# Shaping a nanobody against bleomycin resistance protein

The nanobody covers a patch of bacterial bleomycin resistance protein where several loops meet a helix and a strand. Aromatic rings, valines and prolines make much of this surface hydrophobic, with polar groups scattered among them.

Target sequence: MKFNKTIPELPVFNLEQSKQFYLDVLKFKVEYERLEEHFVFLSKDGNQVMLEEIHDSGWNTAELTYPLGRGINLSFEISAIDSFYQEIVSKEVPLFREITISRYEGADGLIVQKEFLIQDPNGYLLRFTD

Starting nanobody: QVQLQESGGGLVQAGGSLRLSCTTSGFTIKYNIMSWFRQAPGEEREFVGAINGFGGLTDYADSVKGRFTISRDNAKNTFYLQMNSLKTEDTAVYYCARILFDPRDKSNAVWGQGTQVTVSS

Modelled complex:
């Protein structure tokens, strides 16, 4: 497996429940895991993230309380965003932002991008784009 | 249609216990933050506690920590508040709410009708 040049590691409150959400709802896949260390490496459409259950010897700069990841969002470029969005809606996952067409000026003209946002079980804001 | 209905309120002596229930329809409590608020006469609604839809994460106001416990039953779409060691200052109308994103943020809440809890000395 080839690692991306940047891979976020997200501390989580409950690894099994977070893993279930990422796999079953968001359709990420497990690349590998170290269960004794409460760690999993996930991927979807070339995006990579690591999840690790919060523990006392973790690299926490301060006490971790819900919602985690305050002030950031993680942007995931995915294929087939319309069908993915419909699956998310059908599962009644709350939407932070409904699917929207964003338009902005690029170097070679207008860029048109679809996106929507949800919150994961830990409070991390997840942005999905095409 | 999203609806929430509280039940289980009533009159209780100080030191006693009550269990409130919040039955919901029109959405699943799975994946949602569910919060309890309360309002005494002449006061604003104040946060009591919350639980997320993924389980295991609860948050409580300092005034109720150690006395109140929140739980949920996703299969019954029902959300609970167990209140123990009740004090006269706990007297209020108690509301359940579905909250988006920040459990203490009332601005986007969907509220139930409320249930009266009265604690006598």
């Amino acid at each position: 497996m080839k690692f991306n040049k940047t891979i976020p590691e997200l501390p989580v409150f409950n690894l099994e429940q977070s893993k279930q959400f990422y796999l079953d709802v968001l359709k990420f896949k497990v690349e590998y895991e170290r269960l004794e260390e409460h760690f999993v490496f996930l991927s979807k459409d070339g995006n990579q993230v690591m999840l690790e259950e919060i523990h006392d010897s973790g690299w926490n700069t301060a006490e971790l309380t819900y919602p985690l990841g305050r002030g950031i969002n993680l942007s995931f470029e995915i294929s087939a965003i319309d069908s993915f969005y419909q699956e998310i809606v059908s599962k009644e996952v709350p939407l932070f932002r409904e699917i929207t067409i964003s338009r902005y000026e690029g170097a070679d003209g207008l860029i048109v991008q679809k996106e929507f946002l949800i919150q994961d079980p830990n409070g991390y804001l997840l942005r999905f784009t095409d | 249609q999203v609806q929430l209905q509280e039940s289980g309120g009533g009159l209780v002596q100080a030191g006693g216990s009550l269990r409130l229930s919040c039955t919901t329809s029109g959405f699943t409590i799975k994946y949602n933050i569910m919060s309890w608020f309360r309002q005494a006469p002449g006061e604003e609604r104040e946060f009591v506690g919350a639980i997320n839809g993924f389980g295991g994460l609860t948050d409580y106001a300092d005034s109720v920590k150690g006395r109140f416990t929140i739980s949920r039953d996703n299969a019954k779409n029902t959300f609970y508040l167990q209140m123990n060691s009740l004090k006269t200052e706990d007297t209020a109308v108690y509301y359940c709410a579905r909250i988006l994103f920040d459990p203490r943020d009332k601005s986007n809440a969907v509220w139930g009708q409320g249930t009266q809890v009265t604690v006598s000395s």

None of these nanobodies has been made or assayed, so all structures and outcomes are computed. Numbering runs sequentially along each chain and follows no antibody scheme.

At the start, the binder's CDR1 loop places Tyr31 against target Phe21, Val25 and Val93. CDR2 lies across target Phe13, Gln17 and Pro121, while CDR3 sets Phe101 against target Leu95, Phe96 and Gln119. All three loops touch target Tyr66. Each trial modifies the running best, initially this design, and is compared with it.

## Trial 1: Tyr31Ile/Leu57Tyr

Tyr31Ile/Leu57Tyr ranks worse and is dropped. It removes the ring lying against target Phe21, Val25 and Val93, and adds bulk beside target Phe13 and Tyr66. Either change could spoil the fit, but the variant cannot be placed reliably enough to tell.

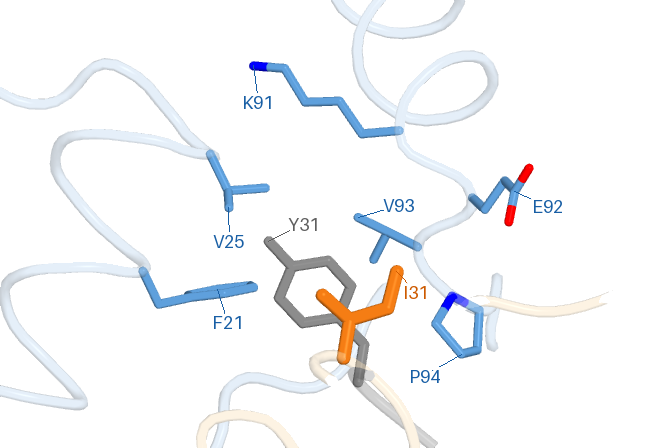
Tyr31Ile near target Phe21, Val25 and Val93, with the old side chain gray, the new one orange and target residues blue. Only one of the repeated predictions is pictured each time, with dashes for its possible hydrogen bonds; the discussion ignores those that don't recur across predictions.

## Trial 2: Thr28Ser/Phe101Pro

With Thr28Ser/Phe101Pro, the nanobody is predicted to bind far more weakly. In the running best, Thr28 touches target Glu92, and Phe101 both packs against the target and makes a backbone hydrogen bond to its Gln119. Proline lacks the aromatic ring and the backbone NH, a plausible cost, although the new contacts are uncertain.

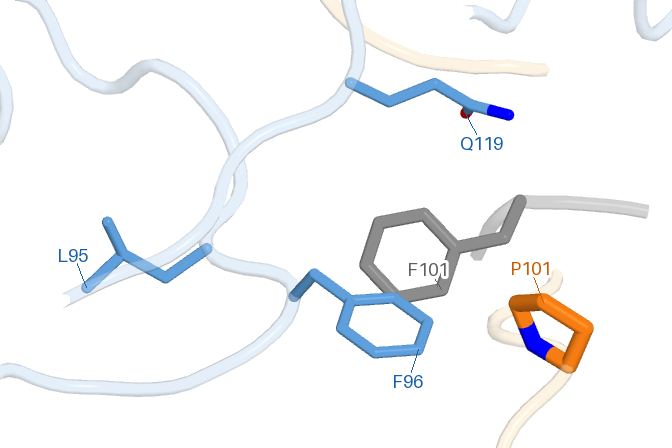
Phe101Pro, overlaid on the earlier pose, beside target Leu95, Phe96 and Gln119.

## Trial 3: Ile33Leu

Ile33Leu ranks about the same, so the starting design stays. Both side chains rest on target Tyr66, and their similar size and hydrophobicity probably make them interchangeable here.

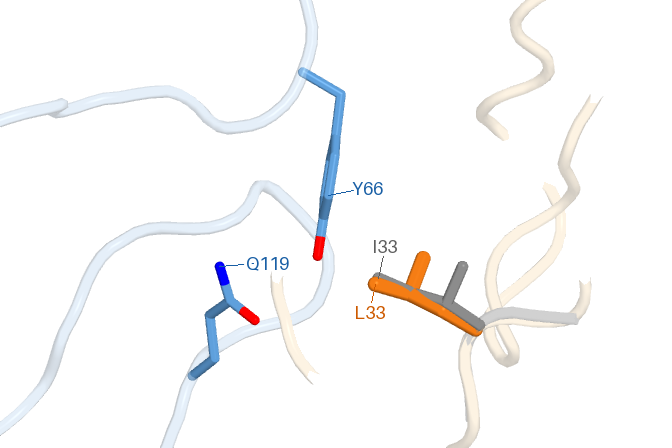
Ile33Leu with target Tyr66 and Gln119.

## Trial 4: Tyr31Leu/Leu100Ile/Phe101Tyr

Tyr31Leu/Leu100Ile/Phe101Tyr ranks far worse. Binder Leu100 only grazes target Pro94, so suspicion falls on the well-packed rings: Tyr31 loses its flat face, and Phe101 gains a hydroxyl in largely hydrophobic surroundings. No dependable structure emerges to confirm either idea.

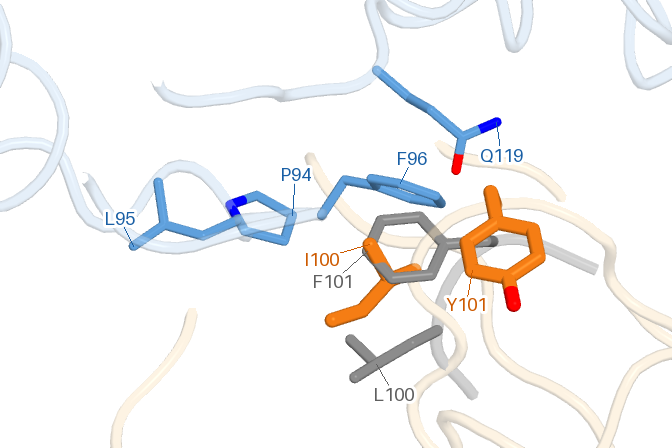
Phe101Tyr and Leu100Ile near target Pro94, Leu95, Phe96 and Gln119.

## Trial 5: Gly56Ser/Leu57Gly

Gly56Ser/Leu57Gly is predicted to bind more tightly and becomes the running best. Binder Gly56 has no lasting contact, whereas serine hydrogen-bonds to target Gln17. Removing the Leu57 side chain gives up most of its packing against target Phe13 and Tyr66.

Elsewhere, binder Thr28 gains a hydrogen bond to target Glu92, and binder Tyr31 trades target Val25 for Glu92 and Pro94. Glycine may give the loop freedom to position the serine, though neither change can be credited alone.

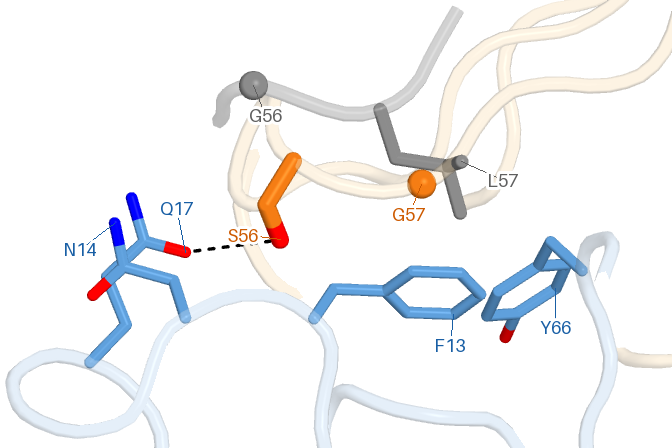
Gly56Ser and Leu57Gly with target Phe13, Gln17 and Tyr66.

## Trial 6: Thr28Asn/Asn32Ser/Gly53Met

Thr28Asn/Asn32Ser/Gly53Met ranks better, and all three changes are carried forward. Where glycine makes no steady contact, Met53 reaches target Phe21 and Pro121, natural partners for a flexible, nonpolar chain. Asn28 touches target Glu92 without threonine's hydrogen bond, and Ser32 loses a faint contact with target Pro94.

Binder Tyr31 returns to target Val25 from Glu92 and Pro94, and binder Leu100 also leaves Pro94. The methionine's packing may outweigh these losses, but the trial does not isolate it.

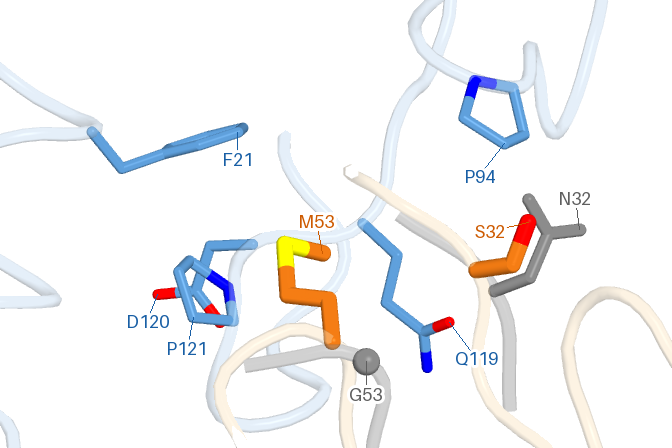
Gly53Met and Asn32Ser near target Phe21, Pro94 and Pro121.

## Trial 7: Thr58His/Asp59Glu

The Thr58His/Asp59Glu variant is predicted to bind much more weakly. Binder Thr58 shares a backbone hydrogen bond with target Tyr66, and Asp59 lies against target Thr65. Larger side chains might disturb this close approach, but the variant's placement is too uncertain to show it.

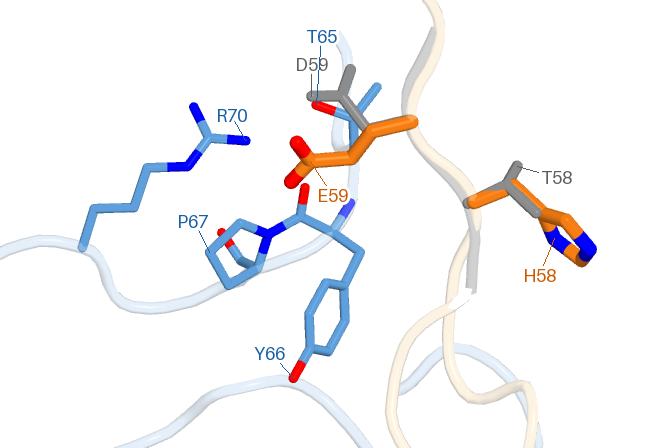
Thr58His and Asp59Glu, overlaid on the earlier pose, with target Thr65, Tyr66 and Pro67.

## Trial 8: Tyr31Ala

Tyr31Ala alone ranks far worse. A methyl group is unlikely to span target Phe21, Val25 and Val93 as tyrosine does, and the complex no longer has a well-defined arrangement. This single change points to Tyr31 as an anchor.

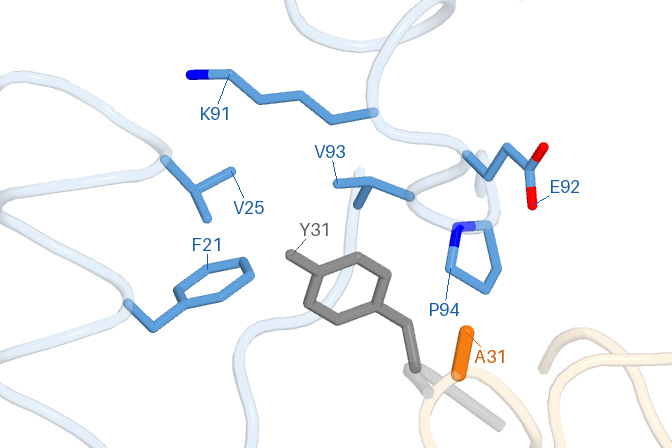
Tyr31Ala facing target Phe21, Val25 and Val93.

## Trial 9: Asn28Arg/Asn52Leu

For Asn28Arg/Asn52Leu, the prediction is far weaker binding. Arg28 keeps the contact with target Glu92 and adds a backbone hydrogen bond to it. Leu52 still touches target Tyr66 but cannot reproduce asparagine's hydrogen bond to the target's Pro121 backbone.

The whole binder shifts: its Phe27 meets target Pro94, its Met53 leaves target Phe21 for Gln119 and Asp120, and its Ser56 loses target Phe13 and Gln17. The new contacts apparently fail to compensate for displacing CDR2.

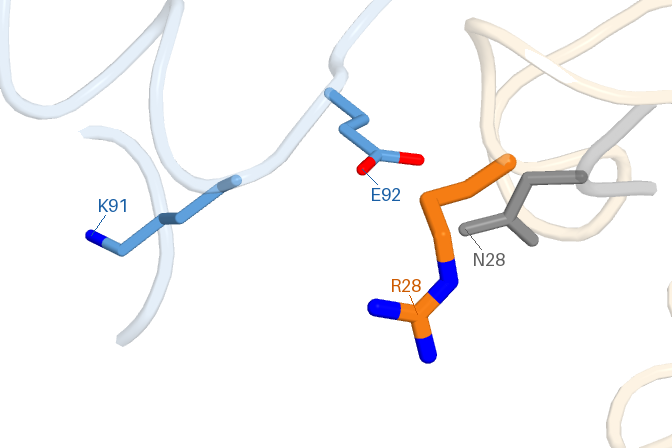
Asn28Arg beside target Lys91 and Glu92.

## Trial 10: Tyr31Phe/Phe101Val

Tyr31Phe/Phe101Val ranks much worse. Position 31 keeps a ring but loses its hydroxyl, while valine is probably too short to replace Phe101 across target Pro94, Leu95, Phe96 and Gln119. The new contacts cannot be read with confidence, and either change may be responsible.

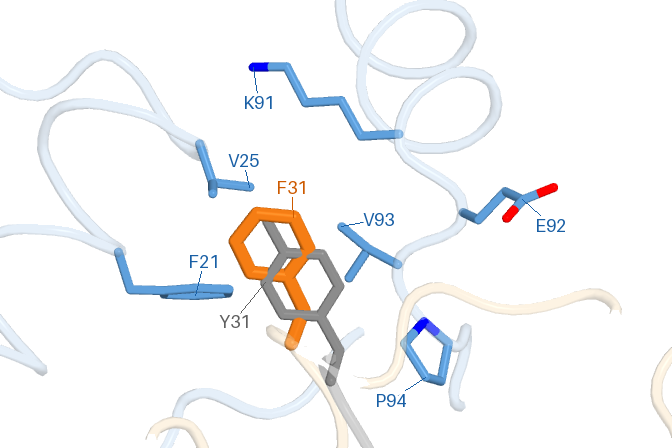
Tyr31Phe with target Phe21, Val25 and Val93.

## Trial 11: Asn28Tyr/Tyr31Val/Gly57Val

Asn28Tyr/Tyr31Val/Gly57Val is expected to bind far more weakly. It adds bulk near target Glu92, shrinks the Tyr31 anchor and restricts the binder's backbone near target Phe13 and Tyr66. No trustworthy pose results. Given trial 8, losing the ring could be explanation enough.

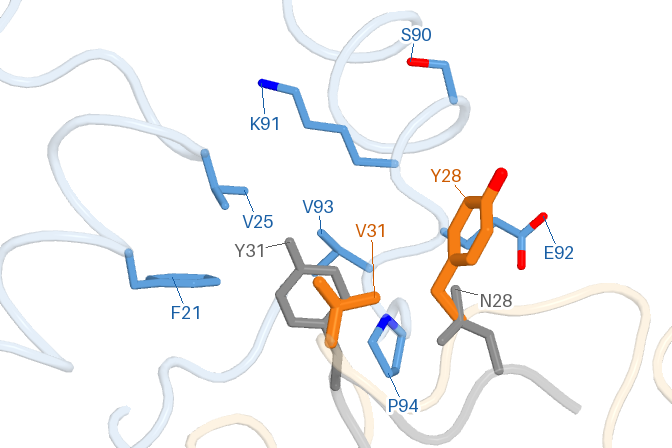
Tyr31Val and Asn28Tyr near target Phe21, Val25, Glu92 and Val93.

## Trial 12: Met53Ile

Met53Ile ranks far worse. Methionine reaches target Phe21 and Pro121, whereas the isoleucine variant finds no convincing placement. Both residues are hydrophobic, so shape is the likely difference: isoleucine is shorter and branches next to the backbone.

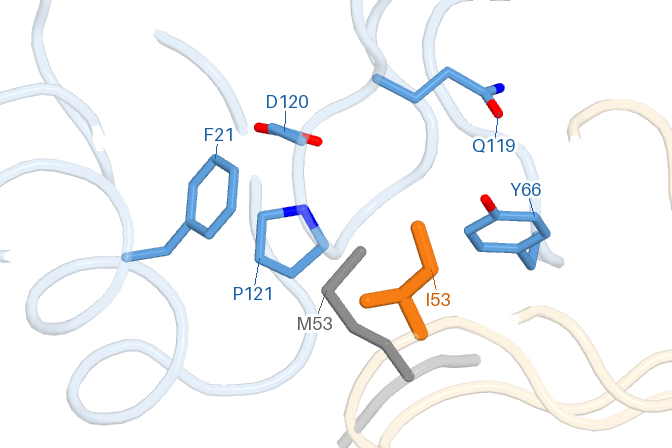
Met53Ile beside target Phe21 and Pro121.

## Trial 13: Tyr31Phe/Thr58Lys

Tyr31Phe/Thr58Lys is predicted to bind much more weakly. Lys58 preserves the backbone hydrogen bond to target Tyr66. Phe31, however, leaves target Phe21, Val25 and Val93 and merely brushes Lys91, Glu92 and Pro94. This suggests that tyrosine's hydroxyl helps seat the ring, although the lysine may carry its own cost.

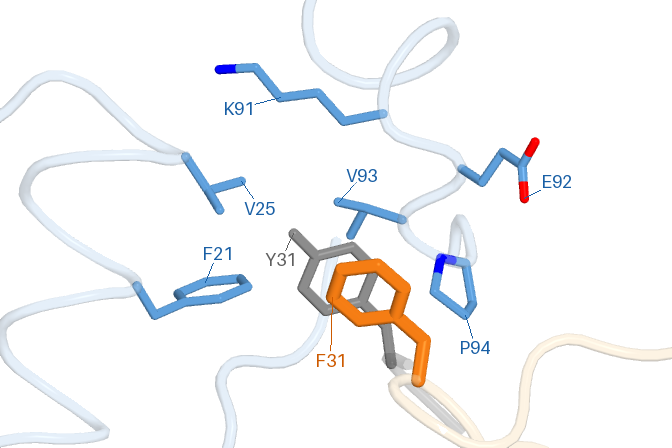
Tyr31Phe with target Phe21, Val25 and Lys91 through Pro94.

## Trial 14: Ser56Thr/Pro103Val

The pair Ser56Thr/Pro103Val ranks far worse. Binder Ser56 touches target Phe13 and hydrogen-bonds to Gln17, while binder Pro103 rests on target Tyr66 and Pro67. An extra methyl could crowd the first site, and losing proline could loosen CDR3, but without a reliable structure both remain guesses.

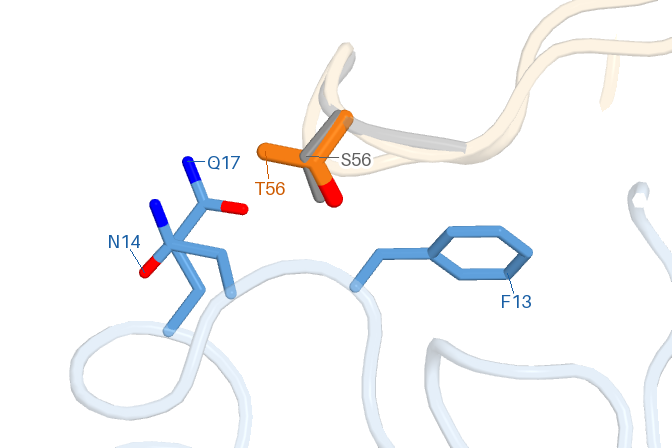
Ser56Thr, overlaid on the earlier pose, near target Phe13, Asn14 and Gln17.

## Trial 15: Ile33Pro

Ile33Pro is predicted to bind more tightly, giving a new running best. Proline makes less contact with target Tyr66 than isoleucine does, so the benefit seems indirect. Binder Ala50 now meets that tyrosine, Leu100 regains target Pro94, and Phe101 recovers its backbone hydrogen bond to target Gln119. A compact, rigid residue may let its neighbours settle closer.

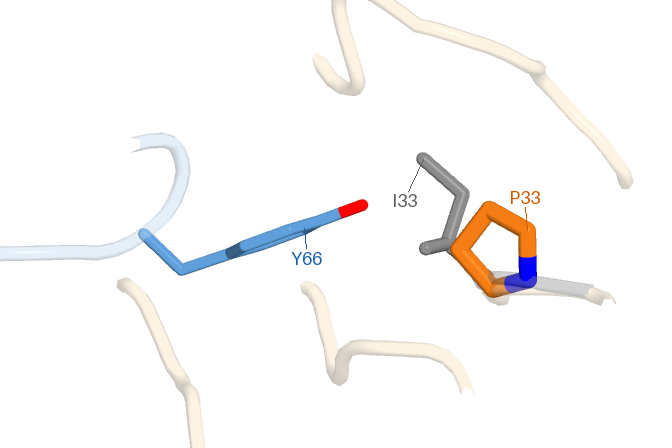
Ile33Pro next to target Tyr66.

## Trial 16: Asn52Asp

Asn52Asp leaves the ranking essentially unchanged and is not adopted. Aspartate stays against target Tyr66 but loses the hydrogen bond to the target's Pro121 backbone, while binder Pro33 gains packing against Tyr66. That bond appears dispensable, at least when the side chain keeps its shape and polarity.

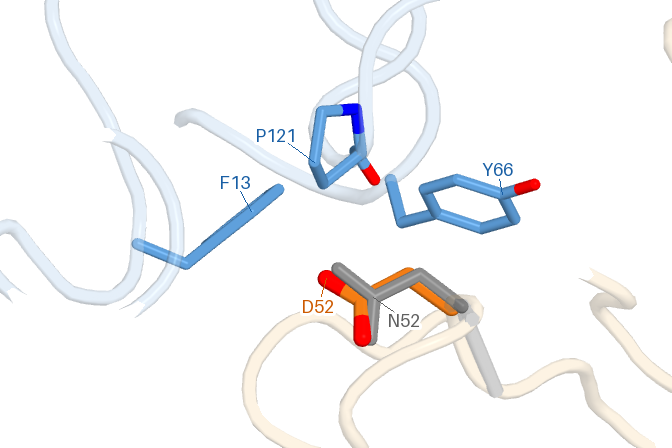
Asn52Asp with target Phe13, Tyr66 and Pro121.

## Trial 17: Ser56Trp/Asp59Ile/Phe101Trp

Ser56Trp/Asp59Ile/Phe101Trp ranks much worse. It removes the hydroxyl that bonds to target Gln17, puts a nonpolar group by target Thr65 and enlarges the ring at target Leu95 and Phe96. Crowding is plausible, but the variant's contacts are unresolved.

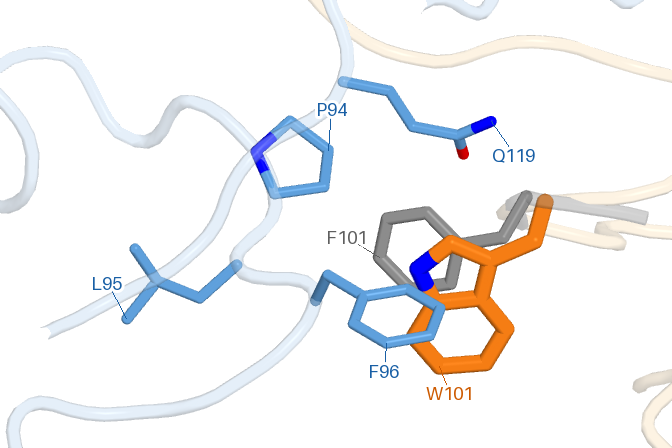
Phe101Trp near target Pro94, Leu95, Phe96 and Gln119.

## Trial 18: Gly57Tyr/Asp59Trp

With Gly57Tyr/Asp59Trp, binding is predicted to be far weaker. Tyr57 presses against target Phe13 and Tyr66, which glycine only skims, and position 59 switches from target Thr65 to Tyr66. Binder Asn28 gains a hydrogen bond to the target's Lys91 backbone, and Met53 reaches target Asp120.

However, target Tyr66 loses its backbone bond with binder Thr58 and its contact with Ala50, and binder Ser56 leaves target Phe13. The large rings seem to gain contacts at the expense of the existing fit.

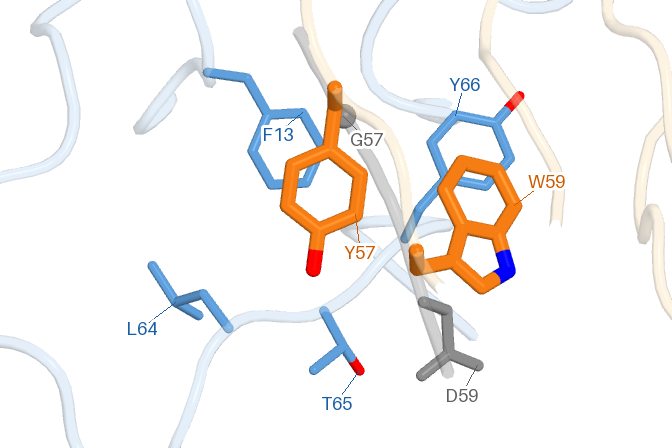
Gly57Tyr and Asp59Trp with target Phe13, Thr65 and Tyr66.

## The resulting design

The best design overall comes from trial 15. It carries Thr28Asn/Asn32Ser/Ile33Pro/Gly53Met/Gly56Ser/Leu57Gly, ranks far better than the start and has a confidently modelled interface.

Final nanobody: QVQLQESGGGLVQAGGSLRLSCTTSGFNIKYSPMSWFRQAPGEEREFVGAINMFGSGTDYADSVKGRFTISRDNAKNTFYLQMNSLKTEDTAVYYCARILFDPRDKSNAVWGQGTQVTVSS

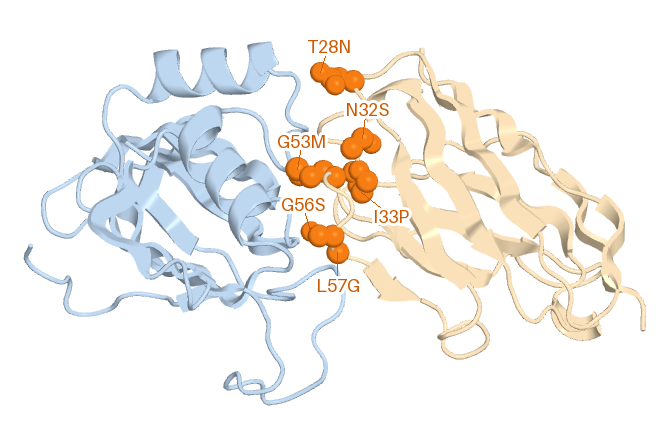
The final complex, with the target pale blue, the binder pale orange and side chains that differ from the start as orange spheres.

## What this target wants

The predictions favor two aromatic anchors on the binder: Tyr31 against target Phe21, Val25, Lys91 and Val93, and Phe101 against target Pro94, Leu95, Phe96 and Gln119. Every variant that replaces either ranks worse, although only Tyr31 is ever changed alone.

In CDR2, they favor a long, unbranched hydrophobic residue at 53, where methionine joins Phe54 on target Phe21 and Pro121. They also favor a small hydrogen-bonding serine at 56 for target Gln17, paired with glycine at 57. Around target Tyr66, the preferred binder has a compact proline at 33, asparagine or aspartate at 52, Pro103 and an intact backbone bond from Thr58. Nearby, framework Lys65 forms a salt bridge with target Glu63.

The changes to avoid are replacing the anchors, branching at 53 and adding bulk across binder positions 56 to 59 of this design, although that last lesson rests on combined changes. Extra contacts do not improve predicted binding here when they disrupt the fit of CDR2.